Side-chain choices for a nanobody against a KTSC domain

A phenylalanine on a beta strand, with a helix lying nearby, marks this site on a KTSC domain-containing protein from Alphaproteobacteria. A series of nanobody mutants was compared against this target, each carrying one mutation on the best design so far, called the reference. All structures and changes in binding described here were predicted by computation, and none was checked by experiment.

Target sequence: MPPVSSTAIGYVAFNNKLQTLTITFRKRGRYTYYGISQEVFAAFLAASSKGRFFNFSIKDSYEYTRA

Starting nanobody: QVQLVESGGGLVQAGGSLRLSCAASGLTLDNYLMAWFRRAPGKEREFVAAIFWSTGSAYYADSVKGRFTISRDHAKNTVSLQMNSLRPEDTAVYYCAAIDLTDVRYDDGRLLDAYWGQGTRVTVSA

Predicted structure:
Amino acid sequence: MPPVSSTAIGYVAFNNKLQTLTITFRKRGRYTYYGISQEVFAAFLAASSKGRFFNFSIKDSYEYTRA
Amino acid sequence: QVQLVESGGGLVQAGGSLRLSCAASGLTLDNYLMAWFRRAPGKEREFVAAIFWSTGSAYYADSVKGRFTISRDHAKNTVSLQMNSLRPEDTAVYYCAAIDLTDVRYDDGRLLDAYWGQGTRVTVSA
């Protein structure tokens, strides 16, 4: 488990047409989250901590698959 | 040929203001997120502000909220950043970015498929 203050996010891909956010965690693998609006993605981009934003705003709020 | 040209940088005392401009050519911005990033000496490039070209909705890093305002001008195909109440820690090279919302790729803090300007330098003296 990474430290409470961060989730080690390495790679992020966002597709506005499909509303998908794919996140590759450096030590936990790749996950695709569905129903992610461009507004949510913009807030993610603006966040000072991408890991904290993910944990509080995305992780438990959207359906996902694991690659 | 796509070009993003920043202007408006300079030297200013703390508490002062500057307005940066980014003129886009060769690109239809309808599906773009236009953004400002900055890079201070010895630091990684960081997000500052963004605006959806189509809707005008704007987003800001916490460190600049209430001090900076991003805006767009459809007729001139430009994006501007009004920077008020400047602080020495705002000293950086400011880059304009055009981000295609169809397929945004972000790796280790870097936008991989964005168009970037060459940057404009802002120096805020104490």

Residues are numbered sequentially along each chain, without an antibody numbering scheme.

The first mutation was T102N, in the nanobody's CDR3. The starting design could not be placed reliably on the target, so the threonine had no contacts to assign. The predicted effect was large and positive, and this mutant became the reference. N102 hydrogen bonded through its backbone to target N15 and through its side chain to the backbone of target K17. An asparagine amide reaches farther than a threonine hydroxyl, which probably helped fasten CDR3 where the target strand runs into a loop.

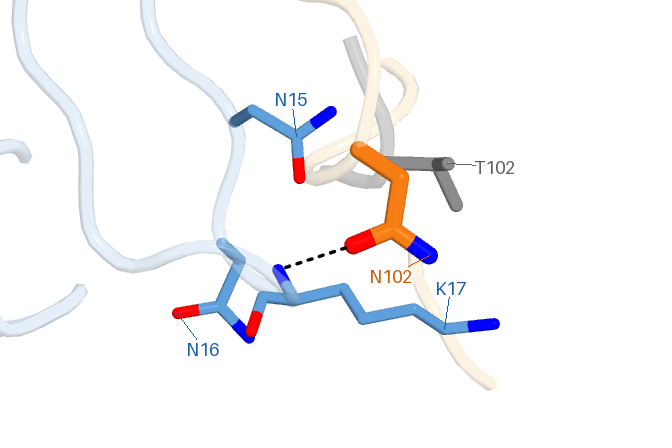
T102N beside target N15, N16 and K17, with the old side chain in gray, the new one in orange and target residues in blue. The close-ups each come from a single predicted structure, whose polar contacts are dashed; the description keeps to bonds found in a majority of the models.

In CDR2, F52Y added a hydroxyl to a ring that rested against Q38, E39 and A42 of the target helix. The predicted effect was strongly negative, so F52 stayed. The mutant had no dependable binding orientation, leaving no contacts to interpret. One possibility is that the longer, more polar side chain fitted poorly against the helix.

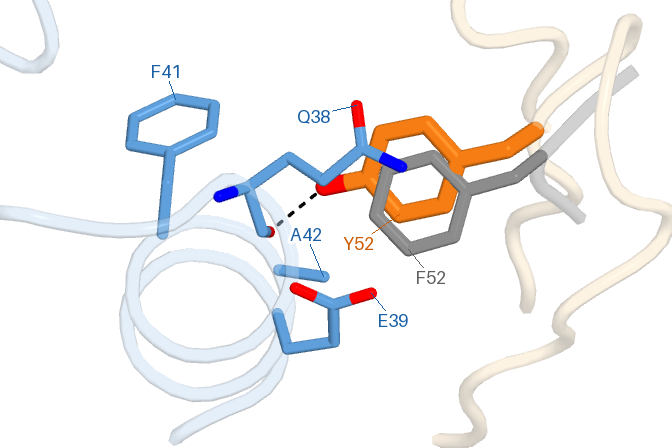
F52Y with target Q38, E39, F41 and A42.

Y106I replaced a CDR3 tyrosine that paired backbone to backbone with target V12 and lay against target V12, L45 and K50. This had a large positive predicted effect, and the reference now carried both N102 and I106. The isoleucine kept the backbone hydrogen bond without the tyrosine's packing, so the contacts alone did not explain the gain. Its beta-branched shape may have favored strand pairing while fitting more easily beside the helix.

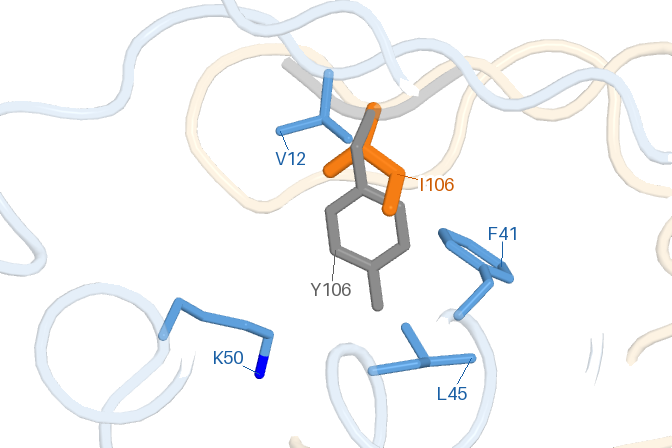
Y106I among target V12, F41, L45 and K50.

L33Y put a large aromatic residue in CDR1, where leucine had only grazed target L45. The predicted effect was negative. Y33 hydrogen bonded to both the backbone and side chain of target Q38 and packed against Q38 and A42. Meanwhile, binder F52 lost target E39 and A42, and binder Y59 lost target A43. The tyrosine seemed to win its contacts by displacing its neighbors from the helix.

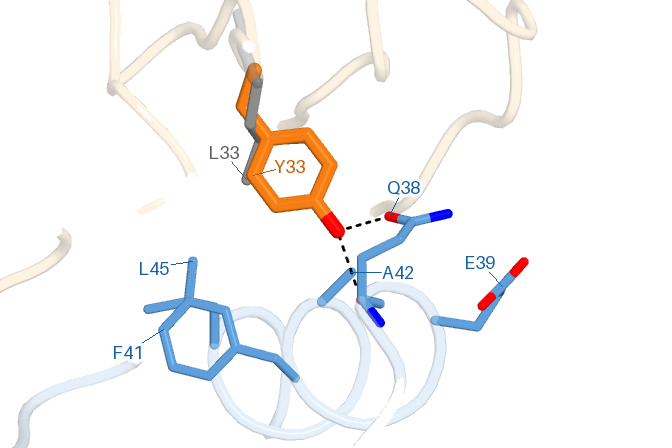
L33Y facing target Q38, E39, F41, A42 and L45.

D107N removed the charge from a CDR3 aspartate that leaned on target Y11. Predicted binding was essentially unchanged, and the reference kept D107. Asparagine sat against Y11 too, suggesting that this contact did not depend on a negative charge.

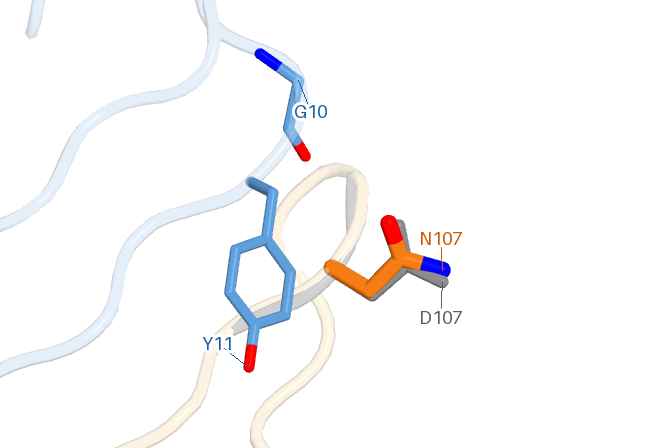
D107N next to target G10 and Y11.

F52Y was then made in the reference containing I106, where F52 still contacted target Q38, E39 and A42. The predicted effect was large and negative. This time the complex could be interpreted: Y52 hydrogen bonded to the backbone of Q38 and packed against Q38 and A42, but no longer E39, while binder Y59 traded target A43 for E39. Accommodating the hydroxyl may have shifted CDR2 at a cost greater than the new bond repaid.

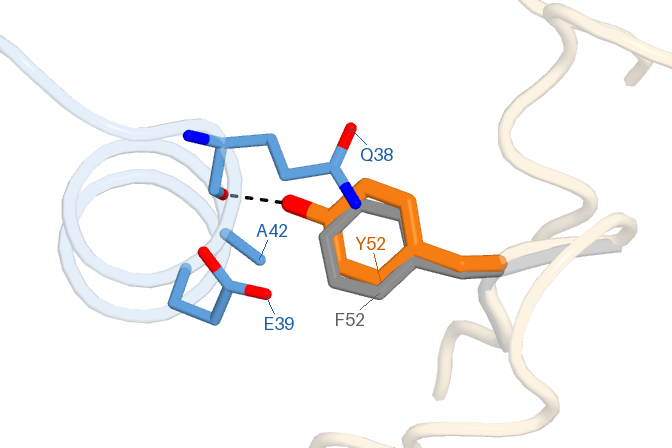
F52Y alongside target Q38, E39 and A42.

With D107S, the aspartate lying on target Y11 became a smaller, uncharged residue. The predicted effect was neutral, and the mutation was not carried forward. Serine made only glancing contact with target G10 and Y11, so side-chain packing at this position appeared to contribute little.

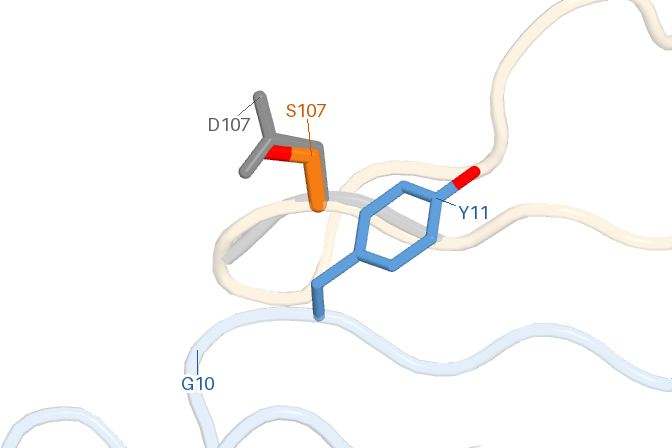
D107S near target G10 and Y11.

I106V trimmed one carbon from the residue whose backbone paired with target V12. Its predicted effect was strongly negative. The backbone bond survived, and the contacts offered no clear cause. Because valine is also beta-branched, strand preference could not be the whole reason for isoleucine's advantage. The extra carbon may have helped fill the hydrophobic space near target V12, F41 and L45.

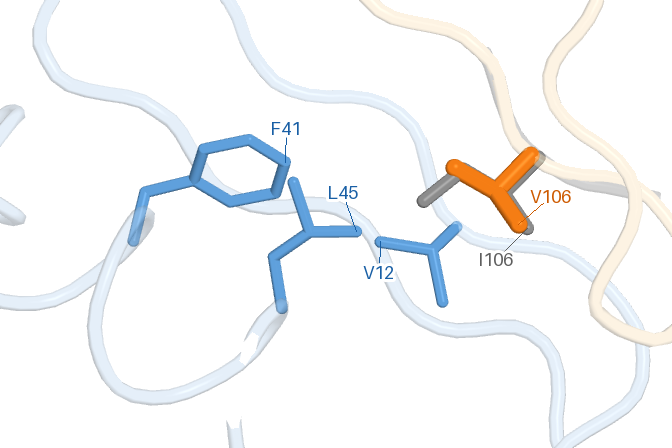
I106V with target V12, F41 and L45.

F52Q exchanged the ring on target Q38, E39 and A42 for a flexible polar side chain. Predicted binding stayed about level, and F52 remained in the reference. Q52 packed against Q38 alone, and binder Y59 lost its contact with target A43. An aromatic ring thus seemed dispensable here, and polarity alone was unlikely to explain the tyrosine result.

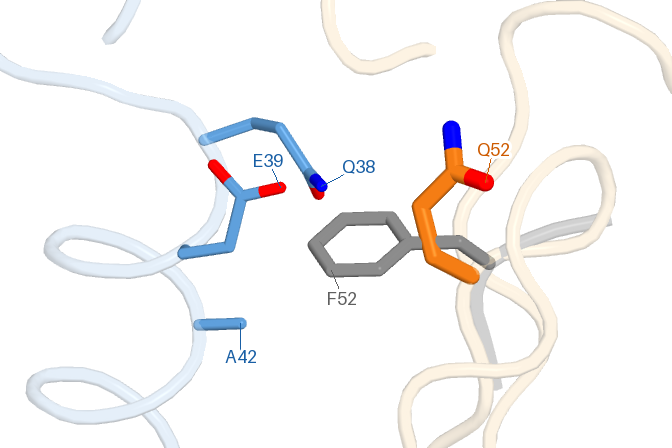
F52Q opposite target Q38, E39 and A42.

D103K reversed the charge of a CDR3 residue that just brushed target F14. There was no appreciable predicted effect, so D103 was retained. Lysine touched F14 just as lightly, as would be expected if this side chain faced mostly into solvent.

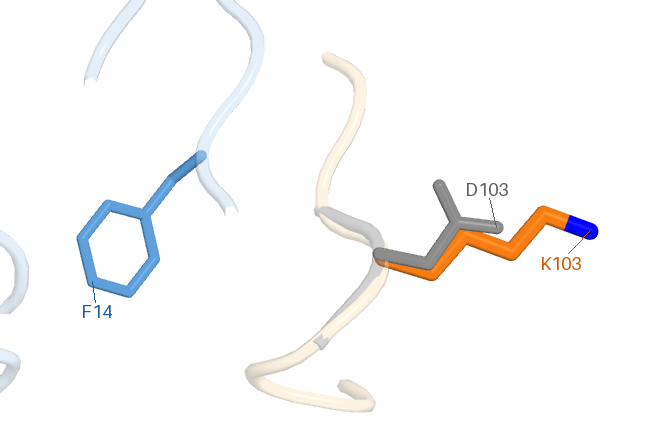
D103K beside target F14.

Farther along CDR3, L112G removed a side chain that had only marginal contact with target Y11. The predicted effect was negative, and by a wide margin. G112 had no consistent contact with the target, and binder F52 lost target E39. Those small changes hardly accounted for the result. Leucine may have supported the fold of CDR3, whereas glycine would both remove that support and make the backbone more flexible.

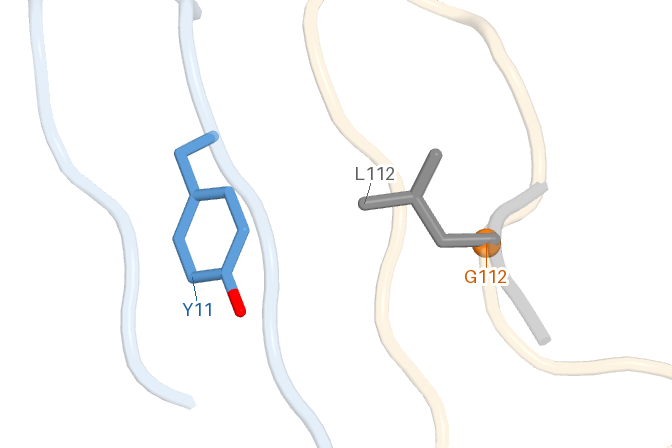
L112G with target Y11.

N102S shortened the residue that hydrogen bonded to target N15 and the backbone of target K17. A large negative predicted effect followed. Serine kept the bond from its own backbone to N15 but lost the one to K17, while binder Y59 gained contact with target E39. Together with the starting threonine, this suggested that a short hydroxyl side chain could not stand in for the amide reaching to K17.

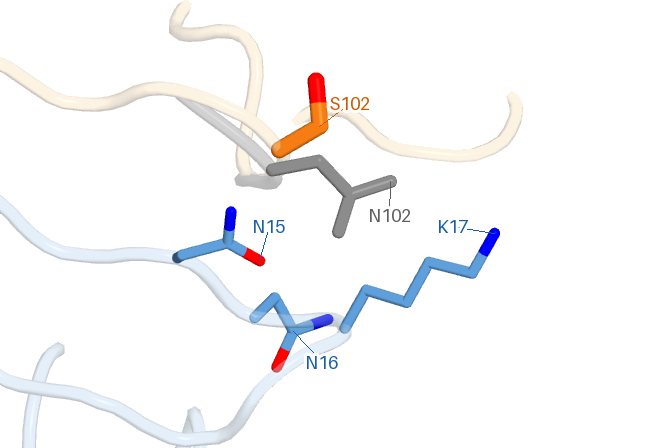
N102S at target N15, N16 and K17.

D103L placed a hydrophobic residue where aspartate skimmed target F14. The predicted effect was neutral and the reference stood. Leucine made no closer contact with the ring. With acidic, basic and nonpolar residues all faring alike, the side chain at 103 seemed to matter little.

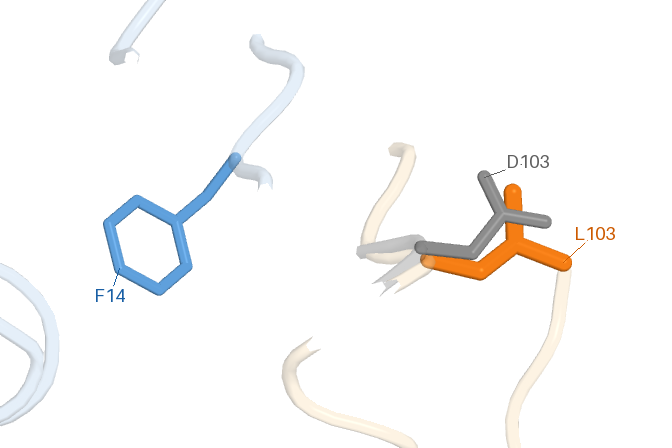
D103L next to target F14.

L101K introduced a positive charge at a CDR3 position whose backbone paired with that of target N16. Here the predicted effect was negative. Lysine preserved the pairing, packed against N16 and hydrogen bonded to target Q38, but binder F52 lost target E39 and binder Y59 lost target A43. The cost of partly burying a charge near target F14 may have outweighed the added bond.

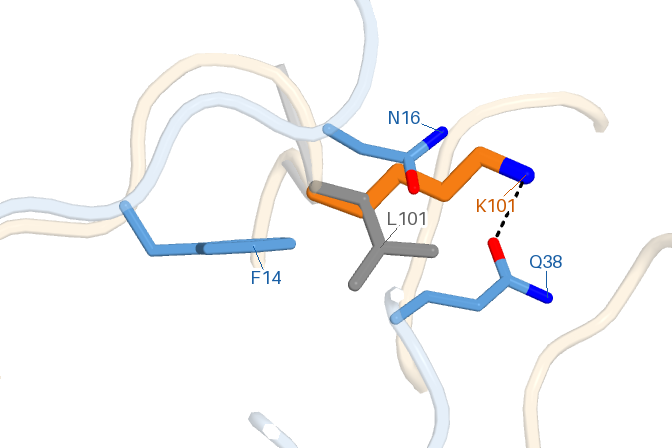
L101K among target F14, N16 and Q38.

I106H put a polar ring on the residue that shared a backbone hydrogen bond with target V12. The predicted effect was strongly negative, and the nanobody no longer had a well-defined placement. No contacts could be trusted, although histidine would plausibly be a poor match for the nonpolar surface around target V12, F41 and L45.

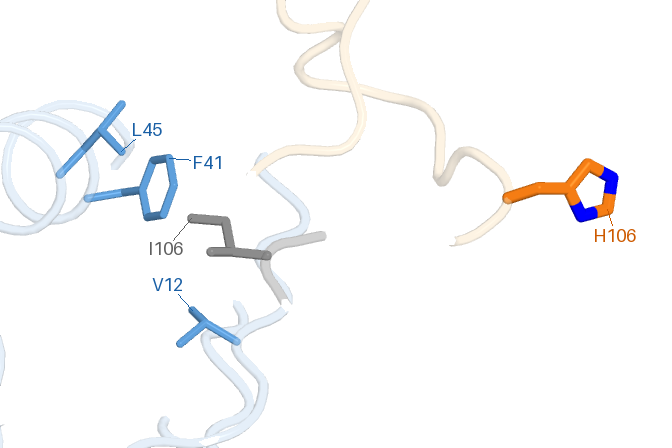
I106H laid onto the reference's pose, with target V12, F41 and L45.

D108I replaced a CDR3 aspartate that formed a salt bridge with target R26 and a backbone hydrogen bond with target G10. Predicted binding came out about the same, and D108 stayed. Isoleucine kept the backbone bond and packed against target I9, G10 and V12, while binder I106 gained contact with target F41. The added hydrophobic packing probably offset the lost salt bridge.

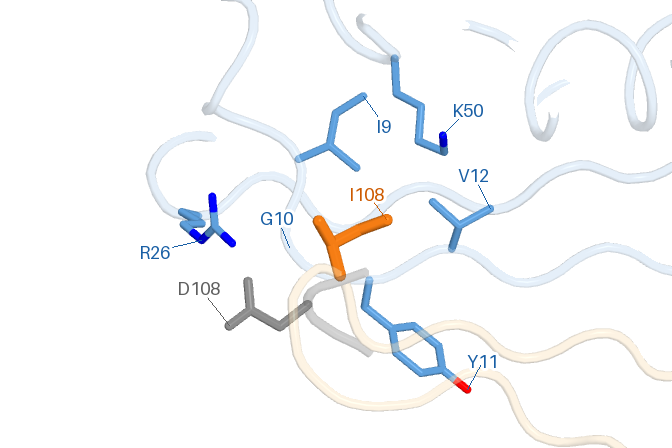
D108I with target I9, G10, Y11, V12, R26 and K50.

L101I moved the branch point of the leucine whose backbone bonded to target N16. The predicted effect was negligible, leaving L101 in place. Isoleucine held the same bond and added packing against N16, and contact with target E39 passed from binder F52 to Y59. Either aliphatic shape seemed acceptable in a spot that had suited lysine less well.

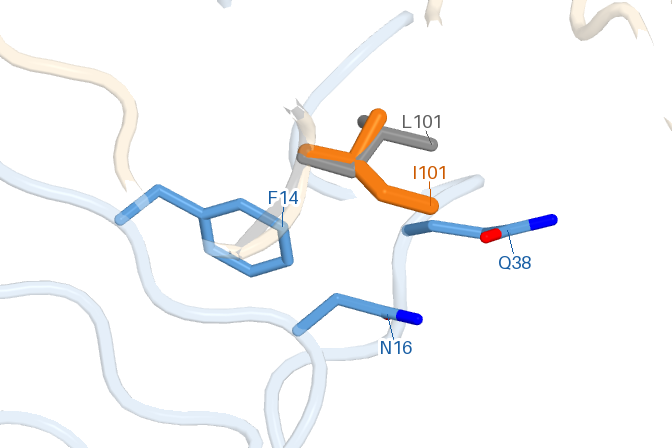
L101I near target F14, N16 and Q38.

I106W brought the largest aromatic side chain to the position paired with the backbone of target V12. This gave a negative predicted effect. Tryptophan kept the backbone bond and contacted target V12, L45 and K50, as the original tyrosine had. Both rings touched more of the target than isoleucine yet fared worse, and so did the smaller valine, which pointed to a narrow preference in size and shape.

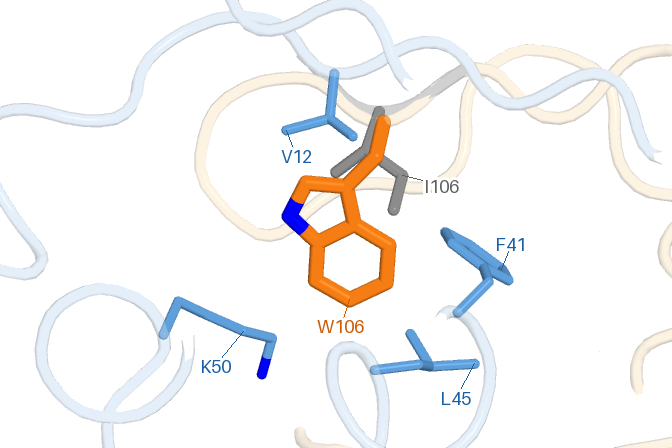
I106W among target V12, F41, L45 and K50.

F52I substituted a branched aliphatic side chain for the ring against target Q38, E39 and A42. The predicted effect was positive, and the mutant became the reference. I52 contacted the same helix residues, and binder L101 now packed against target F14 and Q38. The more compact side chain may have kept the helix covered, as glutamine had not, while letting CDR3 settle closer.

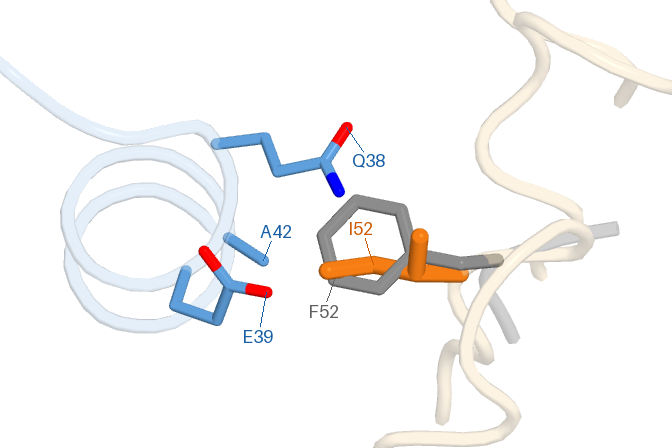
F52I facing target Q38, E39 and A42.

The best design of the series combined T102N, Y106I and F52I. Relative to the start, the predicted effect was large and positive, and the modelled interface was well defined.

Final nanobody: QVQLVESGGGLVQAGGSLRLSCAASGLTLDNYLMAWFRRAPGKEREFVAAIIWSTGSAYYADSVKGRFTISRDHAKNTVSLQMNSLRPEDTAVYYCAAIDLNDVRIDDGRLLDAYWGQGTRVTVSA

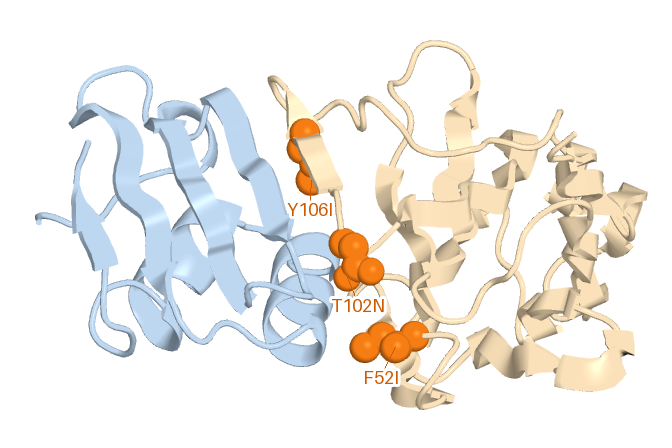
The whole final complex, with the target in pale blue, the nanobody in pale orange and the side chains that differ from the start as orange spheres.

Overall, the predictions favored a binder that laid CDR3 along the target strand. Binder L101, V104, I106 and D108 paired backbone to backbone with target N16, F14, V12 and G10, respectively. Around that ladder, binder N102 bonded to target N15 and K17, V104 packed against target F14 and F41, and R105 and D107 rested on target Y11. The target helix supplied the other surface, with binder I52 on Q38, E39 and A42, binder Y59 on A42 and A43, and framework F47 on L45 and A46. F47, Y59, V104 and R105 were never varied, so their side-chain preferences remained open.

Among the side chains tried, predicted binding was best with asparagine at 102, isoleucine at 106 and 52, and an aliphatic residue at 101. Position 108 accepted either a salt-bridging aspartate or a hydrophobic isoleucine, and 103 and 107 tolerated each substitution made. The predictions argued against short hydroxyl residues at 102, rings or valine at 106, tyrosine at 33 or 52, lysine at 101 and glycine at 112. Every mutant that added a hydrogen bond to target Q38 had weaker predicted binding, so compact nonpolar packing appeared the better way to meet that helix.